The target was a YlxM family DNA-binding protein from Bacillota.

Target sequence: MGKFERMALLSDFYGDLLTERQQEVIRFYYEQDLSLGEIAEHLNITRQAVHDILKRAERALEHYEEKLRLLDSFLKEKGASDPQEGR

Starting minibinder sequence: MSELEENIREGEEIFEEFLKRGKIDKEAYEKALEILRAEEPDREILAELFEALIEQMDNEEASLAAGVVFSRVKGKGFKKFLEKAKDYLEKNQ

This is the structural model for those sequences.
Amino acid sequence: MGKFERMALLSDFYGDLLTERQQEVIRFYYEQDLSLGEIAEHLNITRQAVHDILKRAERALEHYEEKLRLLDSFLKEKGASDPQEGR
Amino acid sequence: MSELEENIREGEEIFEEFLKRGKIDKEAYEKALEILRAEEPDREILAELFEALIEQMDNEEASLAAGVVFSRVKGKGFKKFLEKAKDYLEKNQ
Repeated sequence: MGKFERMALLSDFYGDLLTERQQEVIRFYYEQDLSLGEIAEHLNITRQAVHDILKRAERALEHYEEKLRLLDSFLKEKGASDPQEGR
Repeated sequence: MSELEENIREGEEIFEEFLKRGKIDKEAYEKALEILRAEEPDREILAELFEALIEQMDNEEASLAAGVVFSRVKGKGFKKFLEKAKDYLEKNQ
């Protein structure tokens, strides 16, 4: 599974735990495929600020998954059956 | 009583059992009940609950507890997550 797919799935599980700004940036970057520059224009902030927010959001999503393993558990069930239901 | 109200009560019982077994403290327990009962839970309380589960429980128990809360909040698979947590608690007295 590629990084973009992984981050989109982690955002589905843990996105509500992120700050509102982190959630916006994650969705723009991983779900809507906007560049850092496009996100910066959309939110009226600097590209560096978008990059910093994105990295903090990614770290937070991975932190939750490292401890809670909700995605890992979902993928193990998917291996046993077709998990179209999860979406 | 509706099915949702019944499922919320089951979630409360699961968290009460975790409290009784010393897996979470009373503060985490109260946050879990608030989240389970709310139509739209406070996002900050939800984050505080998940951090408490991570800090206080082992990974398997934290995953089951978080799954119950997550499924209630998302409105997807709540009954299935309740069953998983109940099965765990029955097998791991």

All structures and binding effects here were predicted by a model, and experiments might show something different.

## Variant 1: A47L

The first substitution put leucine in place of A47, on the binder's helix 3, where alanine only grazed the target's L17. The modelled interaction was essentially unchanged, so the starting design remained the current lead. Leucine did settle against L17, and the binder's R43 and K74 gained hydrogen bonds to the target backbone, but the extra contacts brought no clear benefit.

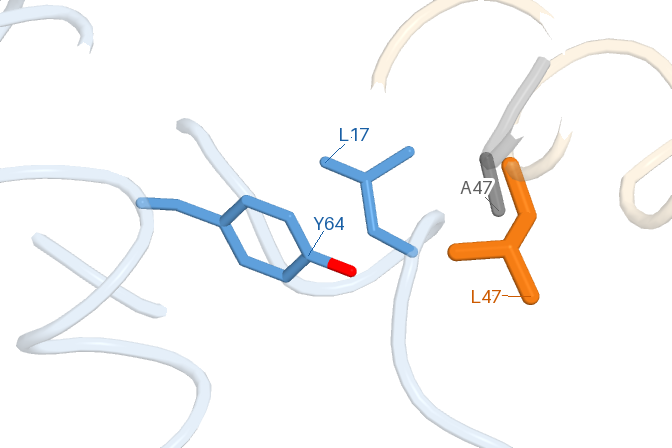
A47L beside target L17 and Y64, with the old side chain in gray, the new one in orange and target residues in blue. In every panel, a dashed line is a polar contact in that particular model; the text follows the consensus of the predictions, so the two can differ.

## Variant 2: A62M

On helix 4, the binder's A62 lightly brushed target L68. The calculation disfavored methionine here, and the substitution was dropped. This variant could not be placed reliably on the target, so crowding by the longer side chain was only a guess.

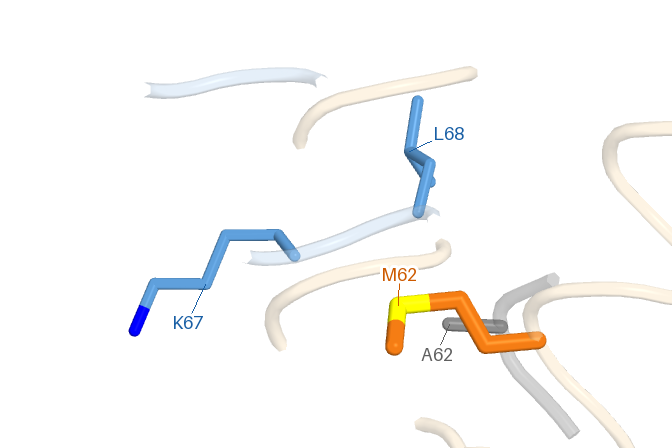
A62M with target K67 and L68.

## Variant 3: F70L

Further along helix 4, the binder's F70 rested against target F13 and L70. With leucine in its place, the modelled interaction got stronger, and this variant became the current lead. The new side chain lay against target Y14. Binder L46 now touched target D16, binder R43 left it, and binder K74 gained a hydrogen bond to the backbone of target D12. A smaller hydrophobic residue may have let the helix sit more comfortably.

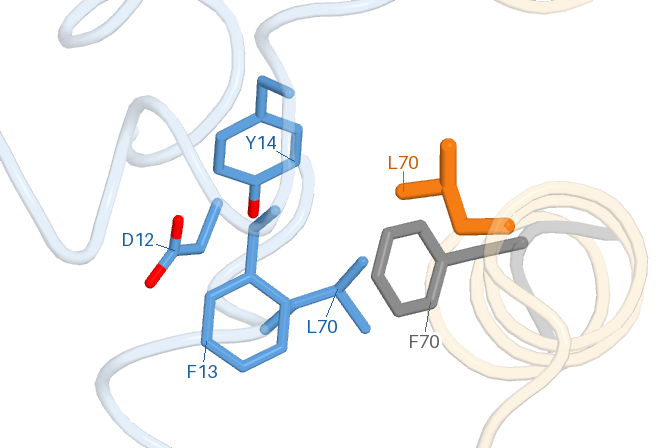
F70L among target D12, F13, Y14 and L70.

## Variant 4: R43L

R43L removed a charge from binder helix 3, where arginine lay along the target's loop residues L18 and T19. The result was a weaker modelled interaction, so arginine stayed. Leucine took over the contact with target D16 from binder L46, while binder L70 shifted from target Y14 to F13. A nonpolar side chain was probably a poor neighbor for the aspartate.

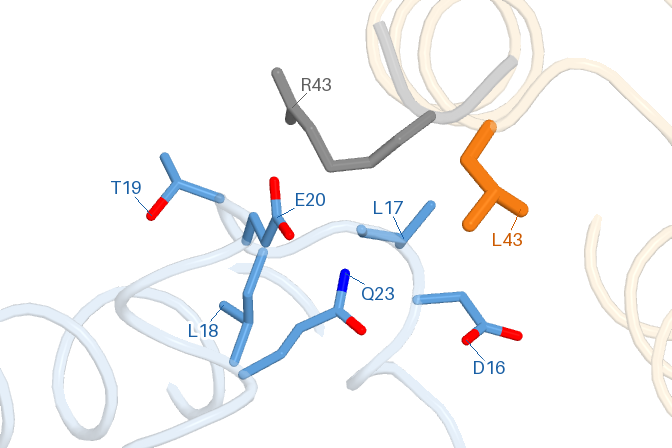
R43L with target D16 through E20 and Q23.

## Variant 5: E51K

Next came a charge reversal on helix 3, at the binder's E51, which formed a hydrogen bond with target Y64. Lysine was strongly disfavored by the calculation and was not kept. It found no lasting partner on the target. The lost bond, the new positive charge or both could have been responsible, and this variant alone could not separate them.

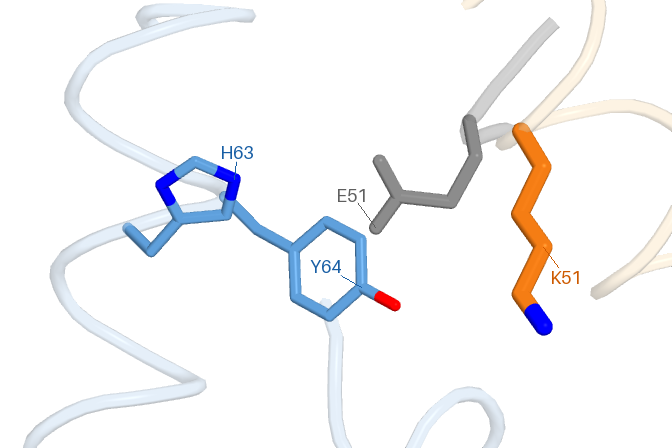
E51K near target H63 and Y64.

## Variant 6: L46K

Lysine then replaced the binder's L46, a helix 3 residue that leaned on target D16 and L17. The modelled interaction weakened, leaving the current lead in place. Lysine made a salt bridge with D16 but gave up L17, and binder L70 lost touch with target Y14. The ion pair apparently did not repay the lost hydrophobic contact.

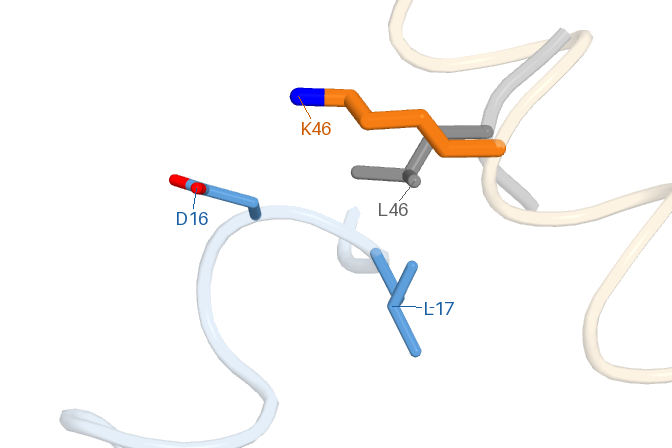
L46K alongside target D16 and L17.

## Variant 7: A47R

Binder A47, with only marginal contact to target L17 and Y64, was now changed to arginine. The calculation favored this substitution, and it joined F70L in the current lead. Arginine lay along L17 and hydrogen-bonded to the backbone of target L17 and L18. Binder R43 also gained bonds to the backbone of target D16 and L18, plus contact with E20. Since leucine had made no difference here, the benefit probably came from arginine's ability to donate hydrogen bonds to backbone carbonyls.

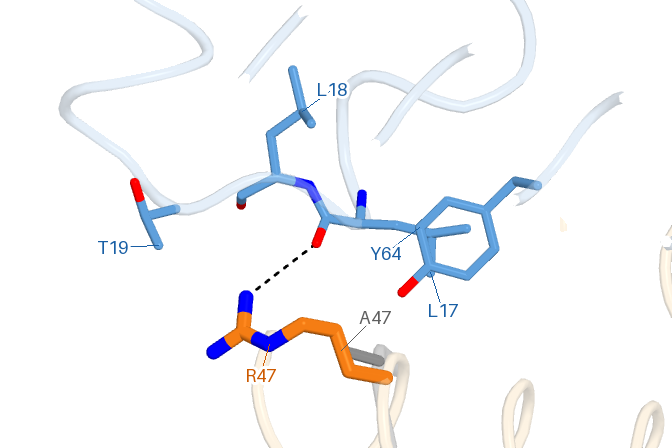
A47R with target L17, L18, T19 and Y64.

## Variant 8: S63L

The binder's S63, on helix 4, made a hydrogen bond to the backbone of target L68. Exchanging it for leucine made the modelled interaction much weaker, and serine was retained. No dependable bound arrangement emerged, so the contacts offered no explanation, though a bulky residue with no hydroxyl plausibly fitted badly so close to the target backbone.

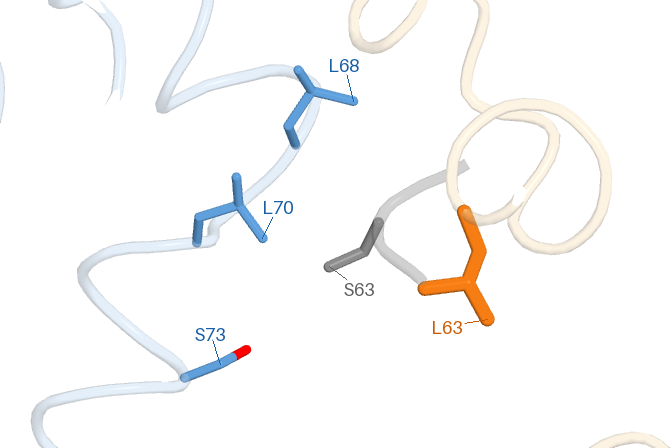
S63L laid onto the earlier design's pose, with target L68, L70 and S73.

## Variant 9: F81Y

On helix 5, F81Y added a hydroxyl to a binder ring that just reached target L70. The modelled interaction strengthened, and the substitution was carried forward. Tyrosine made only glancing contact with target F13 and L70, too little to explain the gain. A more polar ring may have suited the edge of the interface.

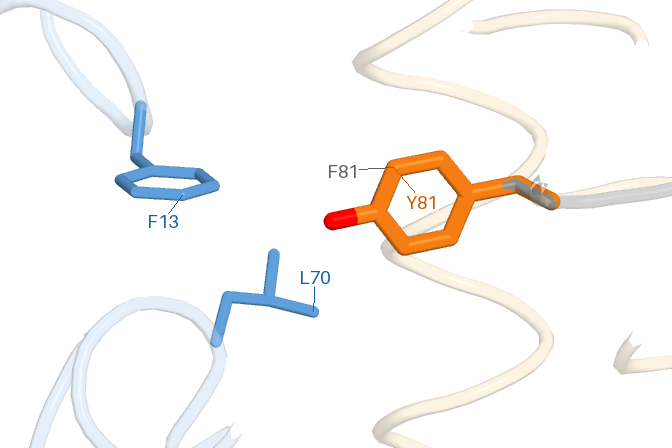
F81Y near target F13 and L70.

## Variant 10: R43K

By now the binder's R43 touched target E20 and hydrogen-bonded to both Q23 and the L18 backbone. Lysine, which preserved the charge, was disfavored by the calculation and set aside. Only the bond to Q23 survived. In this setting charge alone seemed insufficient, perhaps because arginine's broad guanidinium group could engage several partners at once.

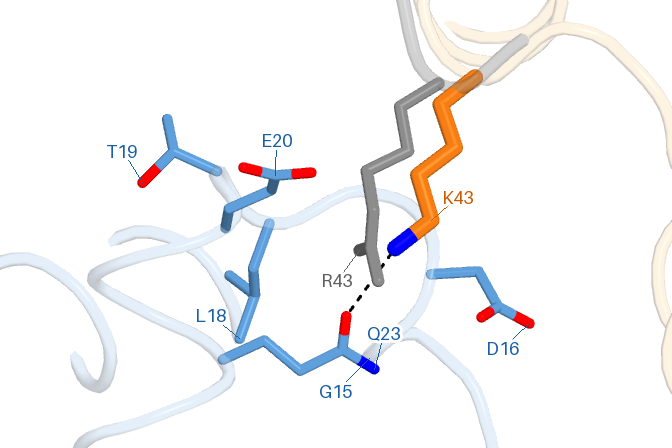
R43K with target G15, D16, L18, T19, E20 and Q23.

## Variant 11: A66I

Isoleucine replaced the binder's A66, which sat against target L68 from helix 4. A large drop in modelled interaction strength followed, and alanine stayed. Isoleucine still touched L68, but on helix 3, binder R43 lost its contacts with target L18 and E20, and binder L46 lost target L17. The branched side chain may have acted as a wedge, disturbing contacts well beyond its own position.

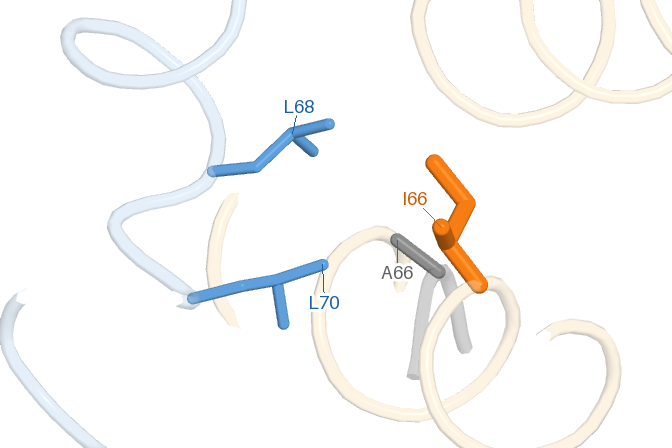
A66I beside target L68 and L70.

## Variant 12: V73A

V73A trimmed a binder side chain on helix 4 that rested on target D16. The calculation disfavored it heavily, so the current lead kept valine. Alanine made no persistent target contact, and although binder R43 picked up D16 and binder R47 bonded to the target's L17 backbone, neither compensated. Valine's bulk was probably needed to fill this space.

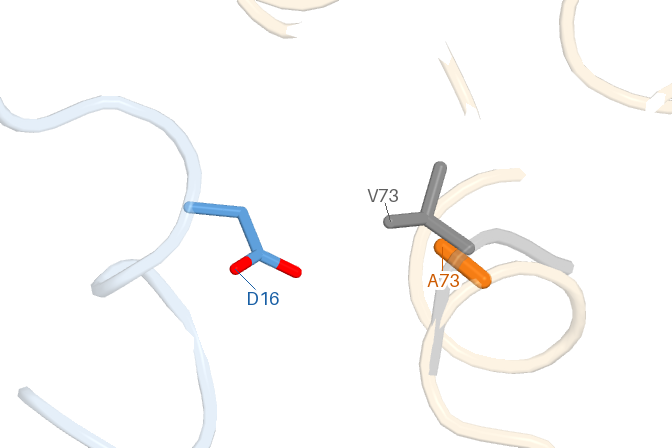
V73A next to target D16.

## Variant 13: F50Y

Back on helix 3, the binder's F50 nestled against target L17 and L68. When it became tyrosine, the modelled interaction got far weaker, and the variant was discarded. The ring still met both leucines, while binder R47 gained a bond to the L17 backbone and binder R43 lost target E20. Those modest shifts hardly explained so large an effect; the hydroxyl may have been costly to fit into a tight, nonpolar site.

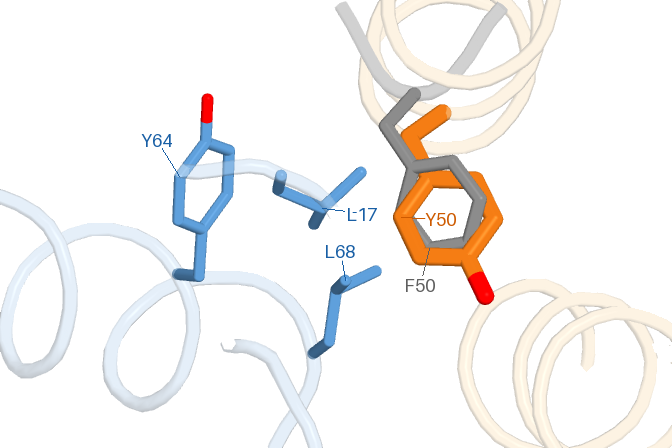
F50Y among target L17, Y64 and L68.

## Variant 14: R47D

Aspartate was tried in place of binder R47, which lay along target L17 and bonded to the L18 backbone. This reversal was sharply disfavored by the calculation, and arginine remained. Aspartate hydrogen-bonded to target Y64 instead, while binder R43 lost target Q23 and settled against L18 and T19. Short and negatively charged, aspartate presumably could neither reach the backbone carbonyls nor donate to them.

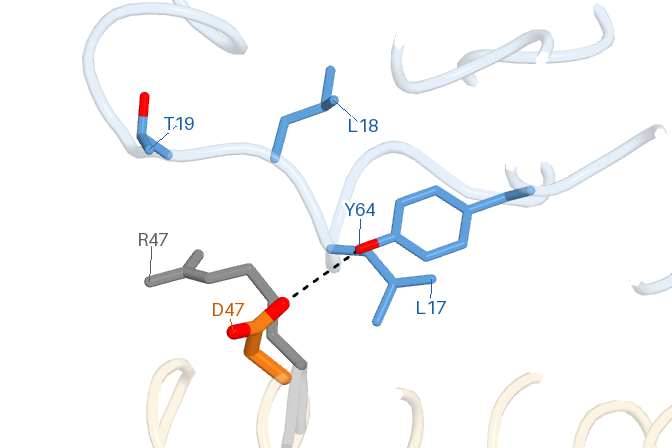
R47D with target L17, L18, T19 and Y64.

## Variant 15: F50V

Binder F50, still against target L17 and L68, was this time changed to valine. The modelled interaction got stronger, and F50V entered the current lead. Valine kept L17 and traded L68 for Y64. Target L17 also gained a contact from binder L70 and a backbone hydrogen bond from binder R47. Together with the tyrosine result, this suggested that a compact, nonpolar residue let the surrounding side chains close in.

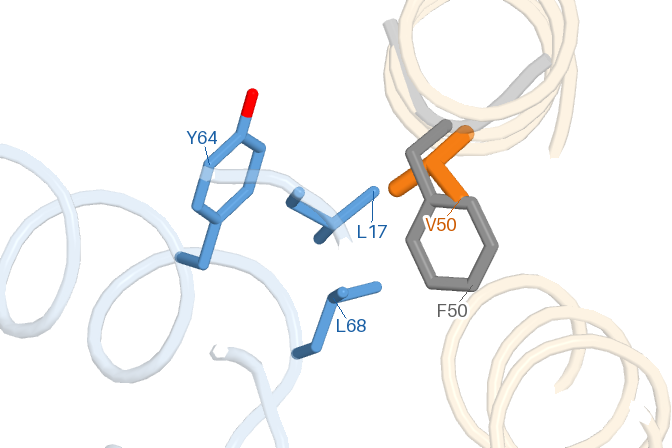
F50V among target L17, Y64 and L68.

## Variant 16: E51Q

E51Q swapped the binder glutamate that bonded to target Y64 for a neutral residue of similar size. The calculation showed no clear preference, and glutamate was kept. Glutamine held no stable target contact, and binder I54 lost touch with Y64. The hydrogen bond therefore looked dispensable here, pointing to positive charge as the likelier problem with the earlier lysine.

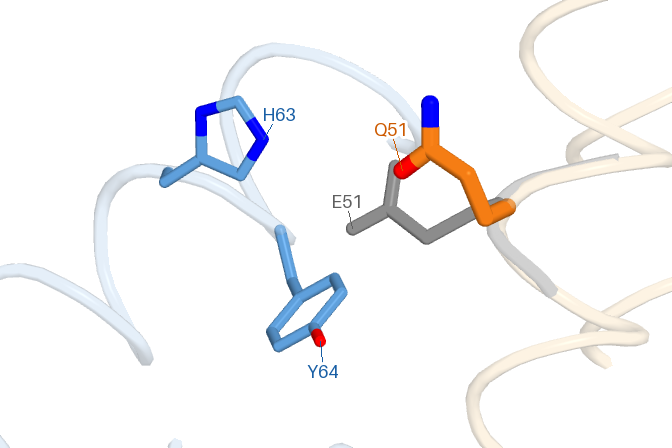
E51Q near target H63 and Y64.

## Variant 17: R43K

R43K was tried again, now alongside V50, with the binder's arginine still engaging target E20, Q23 and the L18 backbone. This time the modelled interaction held about level, and the current lead stood. Lysine turned to target D16 and formed a salt bridge, absent in its earlier trial, that may have offset the lost contacts. The same substitution thus fared differently in a different background.

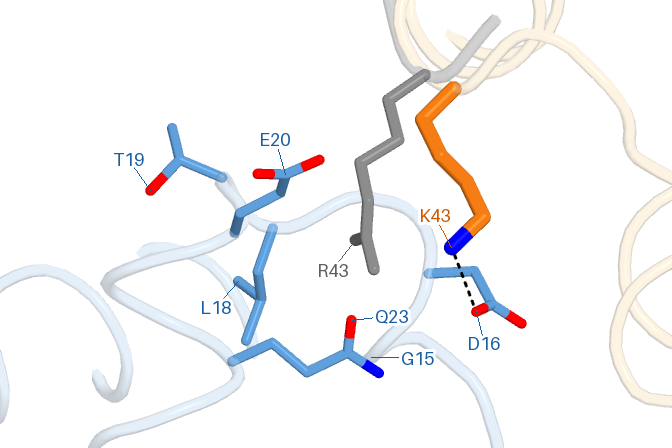
R43K in the V50 background, with target G15, D16, L18, T19, E20 and Q23.

## The final design

The best design carried A47R, F50V, F70L and F81Y, and its modelled interaction was far stronger than that of the start.

Final sequence: MSELEENIREGEEIFEEFLKRGKIDKEAYEKALEILRAEEPDREILRELVEALIEQMDNEEASLAAGVVLSRVKGKGFKKYLEKAKDYLEKNQ

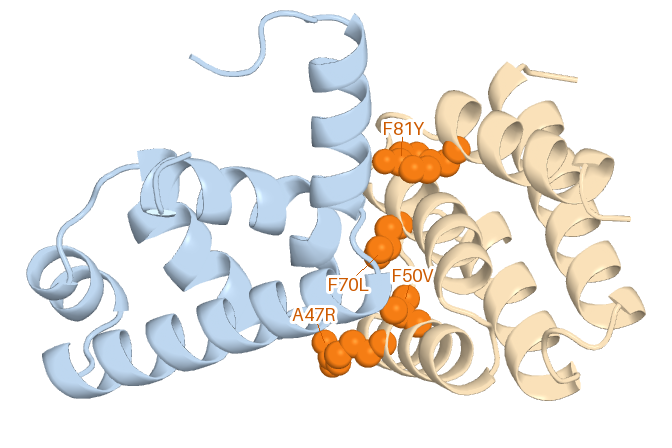
The whole final complex, with the target in pale blue, the binder in pale orange and the side chains changed from the start as orange spheres.

The predictions favored a closely fitted hydrophobic face on binder helices 3 and 4. Binder L46, V50, I54, A66 and L70 covered target Y14, L17, Y64 and L68, while binder V73 rested on target D16. Size mattered in both directions: valine at 50 and leucine at 70 outdid phenylalanine, and alanine outdid isoleucine at 66, yet alanine appeared too small at 73.

Around that face, the calculation favored hydrogen-bond donors to the target backbone, namely binder R47, S63 and R43, although lysine matched the last in one background. Tyrosine was preferred at binder position 81, and either glutamate or glutamine served at 51. Salt bridges from binder K74 to target D12, and from binder K80 and K84 to target E77, completed the predicted interface but were never tested by substitution.

On the binder, the predictions argued against added bulk at 62, 63 or 66, tyrosine at 50, lysine at 46 or 51, aspartate at 47, leucine at 43 and trimming V73.